# Mutating a minibinder against an Actinomycetes helix-turn-helix protein

Target, a helix-turn-helix domain-containing protein from Actinomycetes, possibly a single domain of it: MSHARWKTLRERKLAEGYTEPDDVTETRREIRLSMALAKAVYDRRTELGLTQADLAERAGLTQAKISRIEGSDTVPTLPLLAKLADALDATLNIALDADDTRVNFTSHHTDAA

Starting minibinder, 63 residues: MSHREKLREFLEKARSKQLKKLKKRYEEKLAAGEDPEETFEEYEENVIKAKFFFKDLEEEFVN

Co-folded model of the target and the binder:
């Protein structure tokens, strides 16, 4: 039994892992949500050919607010998200899972080309 | 500043905040008399986890 203690410490680290602080793990879900929302709003806005000012006008918001949302600086309230979905002519889909957060806007398709 | 640059700046700030919190907890545990070797191993593992989280986010949402 040459290095049982040494091997046991490393084996424990690999198998068990150490506990992260709660405030670190709690904020990661918020960070992922704000990033996913920022990307979804940006992608849908640019898909529609709108500027940030155009979207702000449609949604009854300021351009600064749109910029903060798209920069992941804030997570809008549910009423604000409803205004964004309406202004983006889309359904907002949010899936919150233990290990994943997905956000997308589903466009309203038309048969006309 | 471009959309990608804004998101990268946000991630860099968020990563810095988390790394500072992890370092502060490490220093607090040492000051409380916890075992130095185990406390450093905990800190090192948690820093690695944080860096992977932010790297994954950058790949998914910025790149």
């Amino acid at each position: 039994m040459s290095h049982a203690r040494w091997k046991t410490l490393r084996e424990r680290k690999l198998a068990e892992g150490y506990t992260e602080p709660d405030d670190v793990t709690e904020t990661r879900r918020e960070i992922r949500l704000s990033m996913a929302l920022a990307k979804a709003v940006y992608d849908r806005r640019t898909e529609l050919g709108l500027t940030q000012a155009d979207l702000a006008e449609r949604a009854g918001l300021t351009q600064a607010k749109i910029s903060r949302i798209e920069g992941s600086d804030t997570v809008p309230t549910l009423p604000l998200l409803a205004k964004l979905a309406d202004a983006l002519d889309a359904t907002l889909n949010i899936a919150l899972d233990a290990d994943d957060t997905r956000v997308n806007f589903t466009s309203h398709h038309t048969d006309a080309a | 500043m471009s959309h990608r640059e804004k998101l990268r700046e946000f991630l860099e700030k968020a990563r810095s905040k988390q790394l500072k919190k992890l370092k502060k907890r490490y220093e607090e545990k040492l000051a409380a008399g916890e075992d130095p070797e185990e406390t450093f191993e905990e800190y090192e593992e948690n820093v690695i986890k944080a860096k992977f989280f932010f790297k994954d986010l950058e790949e998914e949402f910025v790149n």

The binder rests two helices against the target. Helix 1 runs from target Y42 and the S67–S72 stretch, past I31 and M35, to V24 and P21. Helix 2 meets the target's Y18 loop and the helical face from R28 to K39. All structures and binding changes here are computed, and none is confirmed by measurement.

## Step 1: E41Q

The mutant E41Q has a predicted classification of affinity-reducing. On binder helix 2, glutamine hydrogen-bonds to target Y18 and packs against it just as glutamate does, so the contacts leave the loss unexplained. The missing negative charge may matter. The starting design remains the running best.

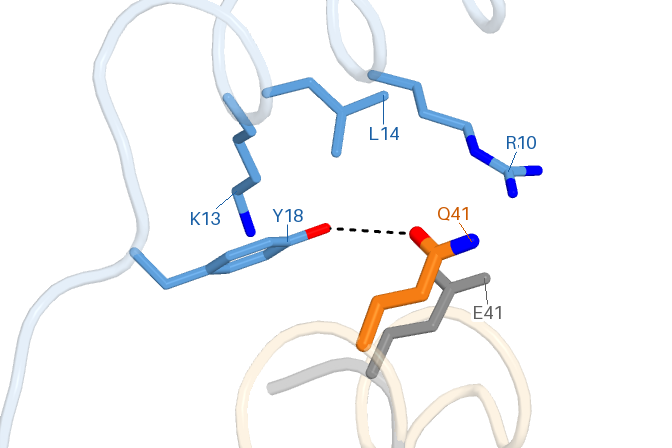
E41Q near target R10, K13 and Y18, with the old side chain gray, the new one orange and target residues blue. Dashes in these pictures mark polar contacts in a single prediction; some don't hold up in repeat predictions, and the text doesn't count them.

## Step 2: K6R

In comparison to the running best, the binder carrying K6R shows a predicted gain in affinity. The lysine on helix 1 hydrogen-bonds only to target S67. Arginine keeps that bond, adds one to the S67 backbone, packs against target S67 and G71, and forms a salt bridge with target D73. Its broad guanidinium group probably helps by engaging several partners at once. K6R is carried forward.

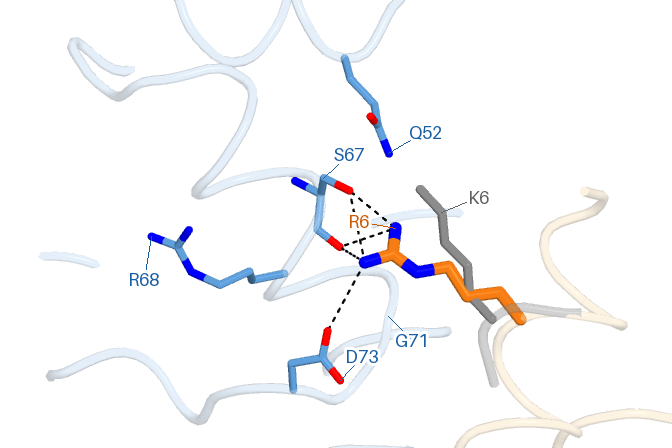
K6R beside target S67, G71 and D73.

## Step 3: E37R+E41R+N46L

The E37R+E41R+N46L variant, modelled with the target, is seemingly a far weaker binder. It adopts another pose. Binder position 37 has no steady contact either way. In the running best, binder E41 pairs with target R10 and bonds to Y18, while binder N46 bonds to the target T19 backbone and touches E20; their replacements keep none of this. Repulsion between binder R41 and target R10 may contribute. The set is dropped.

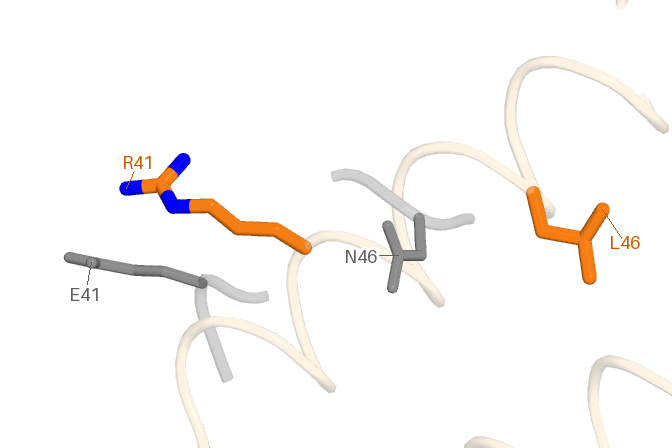
E41R and N46L, with the old binder overlaid on the new pose.

## Step 4: K21Y

Where K21Y is made, predicted affinity falls sharply. In the running best, this helix 1 lysine only grazes target D23 and T27. The binder now sits differently and tyrosine finds no steady partner, but such faint lost contacts hardly explain the drop. The running best stands.

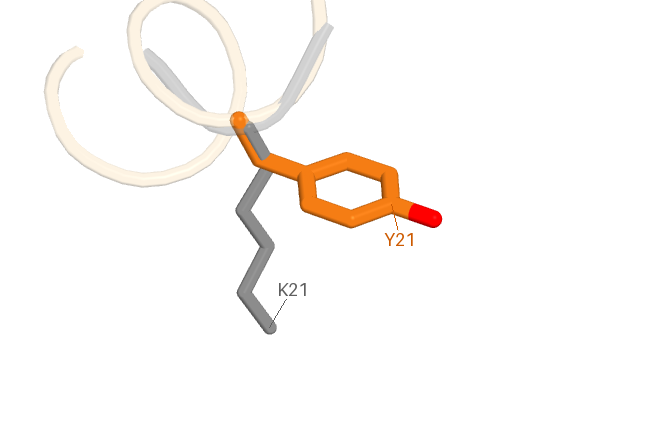
K21Y, with the old binder superimposed on the new pose.

## Step 5: H3K+K49H

Once H3K+K49H is introduced, the modelled interaction weakens greatly. Binder H3 normally packs against target Y42 and E70 and bonds to the E70 backbone, while binder K49 bonds to the target Y18 backbone and touches E20. The pose shifts and neither replacement holds a contact. Lysine may be a poor substitute for the flat ring at position 3, though the two effects cannot be separated. Neither is kept.

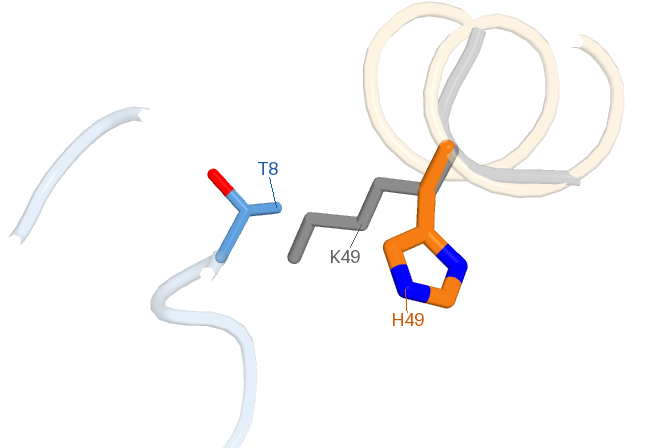
K49H near target T8, with the old binder overlaid on the new pose.

## Step 6: L7M+K49W

The mutant L7M+K49W is classed as affinity-neutral by prediction. On helix 1, methionine retains leucine's contact with target M35 and trades G71 for A38. On helix 2, tryptophan leaves target Y18 and E20 to lie against L9, R10 and K13. Binder A14, F52 and L57 gain packing, but binder E41 loses target Y18 and binder R6 loses target G71. These changes may cancel, and the running best is unchanged.

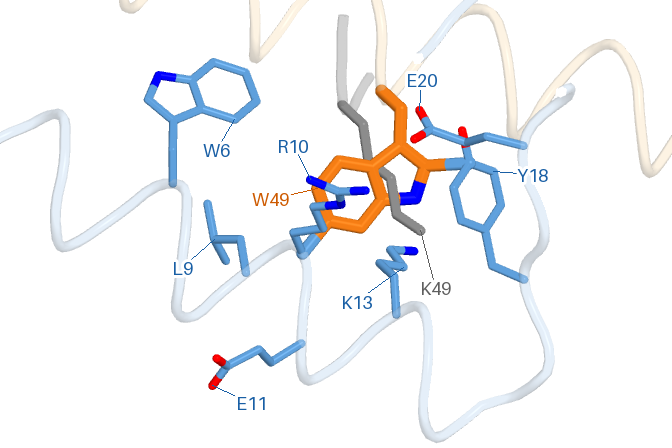
K49W among target L9, R10, K13, Y18 and E20.

## Step 7: R6S+E38Q

Against the running best, the binder carrying R6S+E38Q shows a large predicted loss of affinity. Serine retains none of arginine's contacts with target S67, G71 and D73, probably because it is short and uncharged. In the altered pose, binder position 38 touches target H3 instead of Y18. Both mutations are discarded.

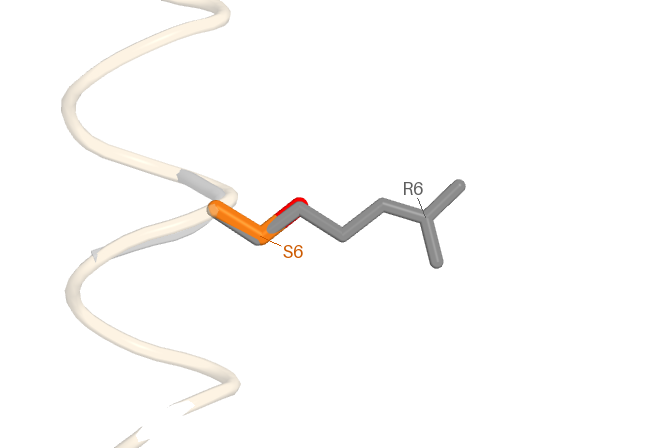
R6S, with the old binder laid over the new pose.

## Step 8: F53E

Modelled in complex, the F53E variant appears to bind far more weakly. The phenylalanine on helix 2 packs against target R28 and I31; glutamate holds neither, and the binder repositions. Despite the nearby arginine, this spot seems to need nonpolar surface more than an opposite charge. F53 stays.

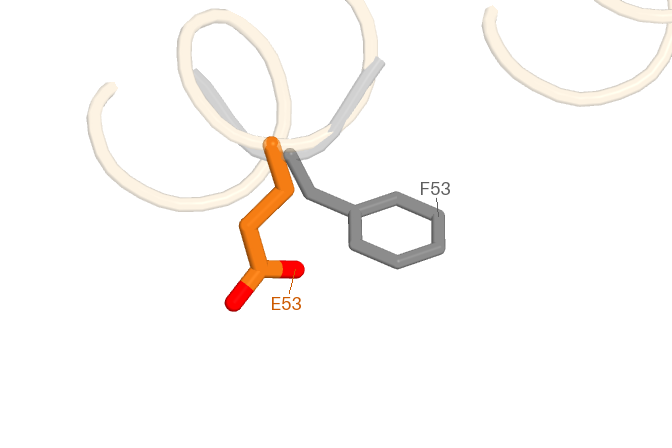
F53E, with the old binder superimposed on the new pose.

## Step 9: F10K+Q18L

With F10K+Q18L, predicted affinity climbs. Binder position 10 gives up packing against target I31 and M35, keeps S72 and gains a salt bridge to D73. Further along helix 1, leucine exchanges glutamine's hydrogen bonds to target R28 and the V24 backbone for packing against T27. Binder L22 also gains target V24 and binder F53 gains target R32, while binder N46 loses target E20. The added charge pair is a plausible cause, but neither mutation is tested alone. Both enter the running best.

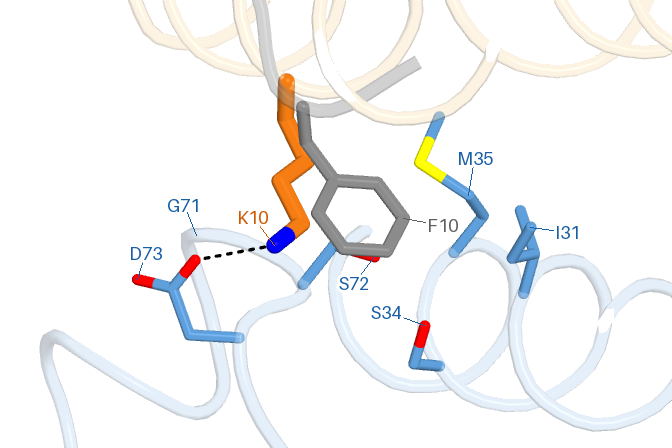
F10K near target I31, M35, S72 and D73.

## Step 10: A14Y+K21Y+E45D

Once A14Y+K21Y+E45D is in place, the computed interaction strengthens. Binder Y14 keeps alanine's packing against target I31 and reaches the S72 backbone with a hydrogen bond. Binder Y21 replaces lysine's bond to target T27 with one to D23, and packs against D23 and V24. The shorter binder D45 still holds the target Y18 backbone and packs on that residue, but loses G17. Binder L18 and L22 lose some packing.

Tyrosine's pairing of a ring with a hydroxyl may suit these partly polar patches. K21Y alone fares badly in step 4, so its effect seems to depend on the surrounding sequence. All three mutations are carried forward.

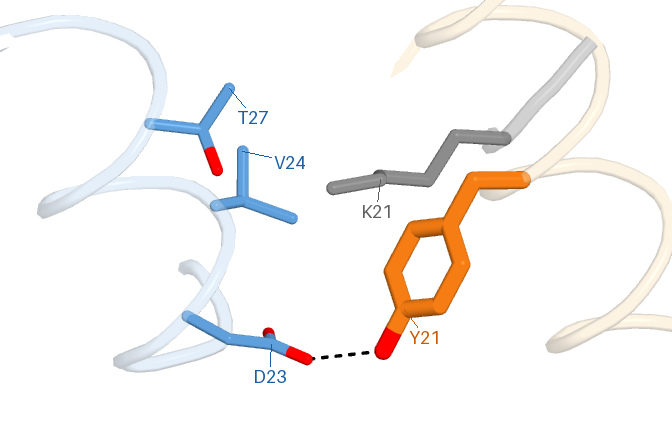
K21Y beside target D23, V24 and T27.

## Step 11: E42H+F53Y

The prediction classifies E42H+F53Y as strongly affinity-reducing. Binder H42 packs against target Y18 as glutamate does. Binder Y53 bonds to the target R28 backbone and still packs on R28, but loses I31 and R32. Binder E41 also loses its bonds to target R10 and Y18, and binder L18 loses target V24. The hydroxyl may draw the ring off its nonpolar seat, although E42H could share responsibility. The pair is dropped.

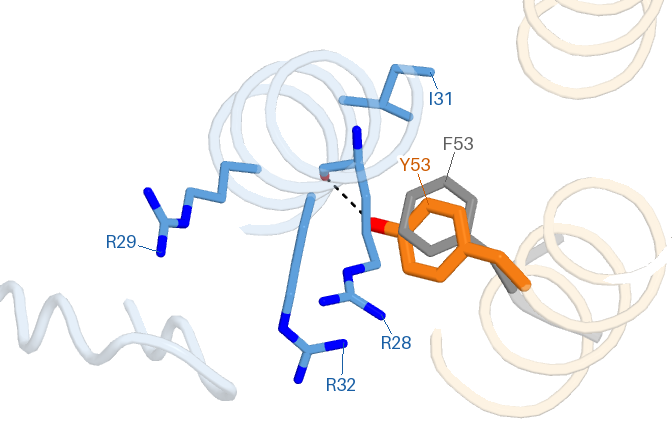
F53Y near target R28, I31 and R32.

## Step 12: E44G+F53R

Compared with the running best, E44G+F53R brings a large predicted loss of affinity. No reliable binding arrangement emerges, so the new contacts cannot be read. Binder E44 has no steady target contact to lose, but glycine may destabilize helix 2, and arginine at 53 could be repelled by target R28 and R32. Neither is retained.

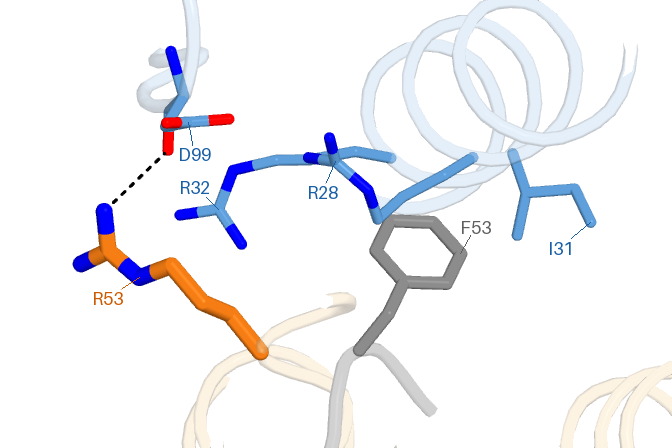
F53R with target R28, I31 and R32.

## Step 13: L11I+R25K+D45S

The modelled L11I+R25K+D45S variant is seemingly no different as a binder. Isoleucine preserves leucine's packing against target M35, while lysine loses arginine's contact with target P21. Binder S45 bonds to the backbone of target L14 instead of Y18 and packs against both. These positions appear to allow some variation, and the running best stands.

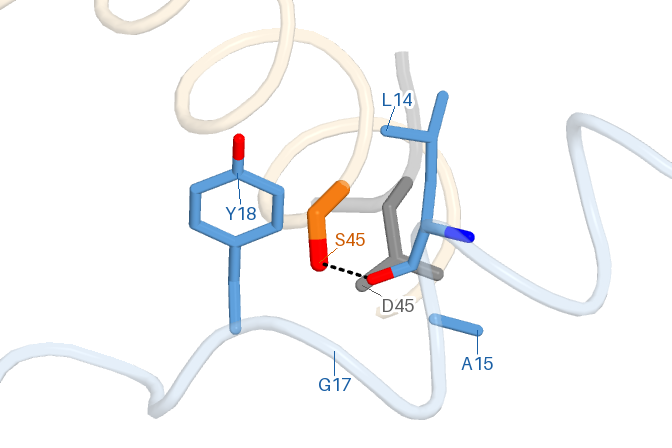
D45S beside target L14, G17 and Y18.

## Step 14: K49S+E60I+F61L

Where K49S+E60I+F61L is made, expected affinity slips. Binder position 49 only brushes the target loop before and after. Binder I60 cannot form glutamate's salt bridge with target R32, and binder L61 merely skims target M35 and K39, where phenylalanine covers both along with R32 and A36. Binder L7 and L57 gain packing, but binder E41 and D45 lose bonds to target Y18. A looser hold at the end of helix 2 is a likely contributor. The set is not kept.

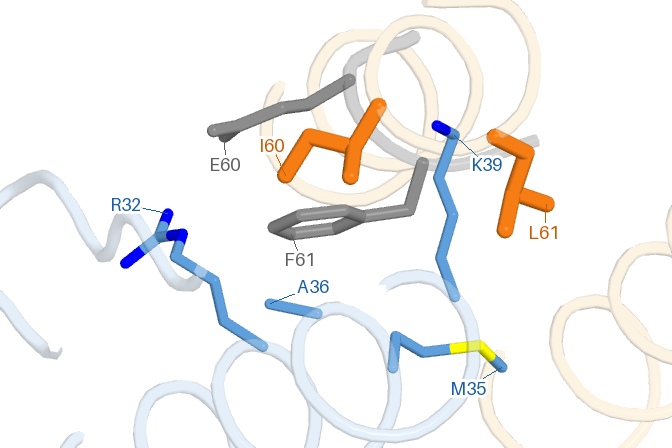
E60I and F61L facing target R32, M35, A36 and K39.

## Step 15: F61Y

Once F61Y is introduced, the predicted interaction persists essentially unaltered. Tyrosine keeps the packing against target M35, A36 and K39 and loses only R32, suggesting that either aromatic ring serves here. The running best keeps F61.

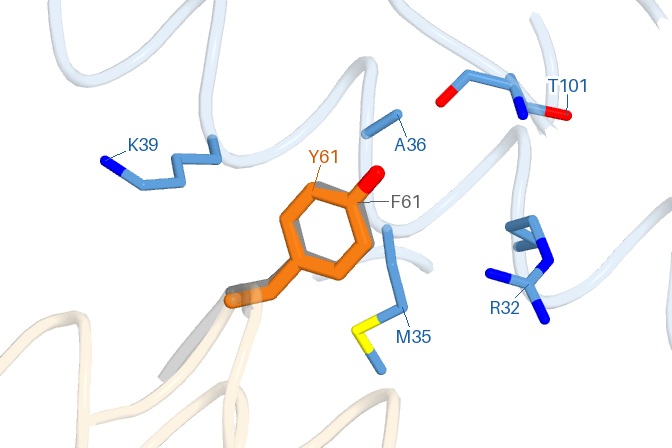
F61Y against target R32, M35, A36 and K39.

## Step 16: L18Y+E41N+N46D

The mutant L18Y+E41N+N46D is predicted to be affinity-reducing. Where leucine packs against target V24, the binder's new tyrosine bonds to the V24 backbone and R28 and packs against T27 and R28. However, binder N41 loses target R10 and Y18, and binder D46 loses asparagine's light touch on target T19–P21. Binder E42 also leaves target Y18. Losses along this loop may outweigh the helix 1 gains, and the set is dropped.

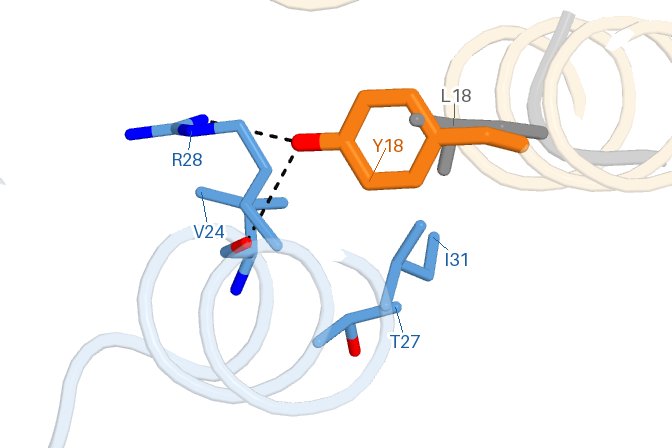
L18Y near target V24, T27, R28 and I31.

## The final design

The overall best comes from step 10 and carries K6R+F10K+A14Y+Q18L+K21Y+E45D. It is predicted to bind far better than the starting design, with a confidently modelled interface.

Final sequence: MSHRERLREKLEKYRSKLLKYLKKRYEEKLAAGEDPEETFEEYEDNVIKAKFFFKDLEEEFVN

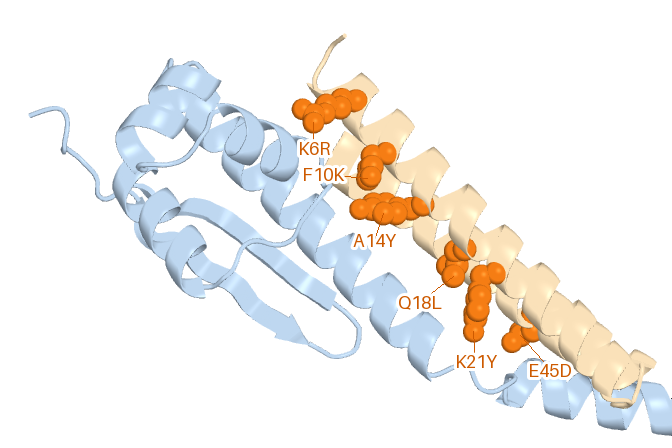
The final complex, with the target pale blue, the binder pale orange and side chains that differ from the start as orange spheres.

## What this target wants

On binder helix 1, the predictions favor long, positive side chains near target D73: arginine at 6, the only improvement isolated by a single mutation, and lysine at 10. They favor keeping H3 against target Y42 and E70, and nonpolar residues at 7 and 11 against target M35. Tyrosines at 14 and 21 and leucine at 18 are supported only in combination with other mutations.

On binder helix 2, they favor phenylalanine at 53 against target R28, I31 and R32, backed by the untested binder F54 and L57, and an aromatic ring at 61. Glutamate at 41 suits target R10 and Y18, and glutamate at 60 suits target R32. Positions 45 and 49 appear more flexible.

The predictions argue against adding charge or a hydroxyl at binder 53, removing the acid at 41, shortening R6, or replacing E60 and F61 together with aliphatic residues.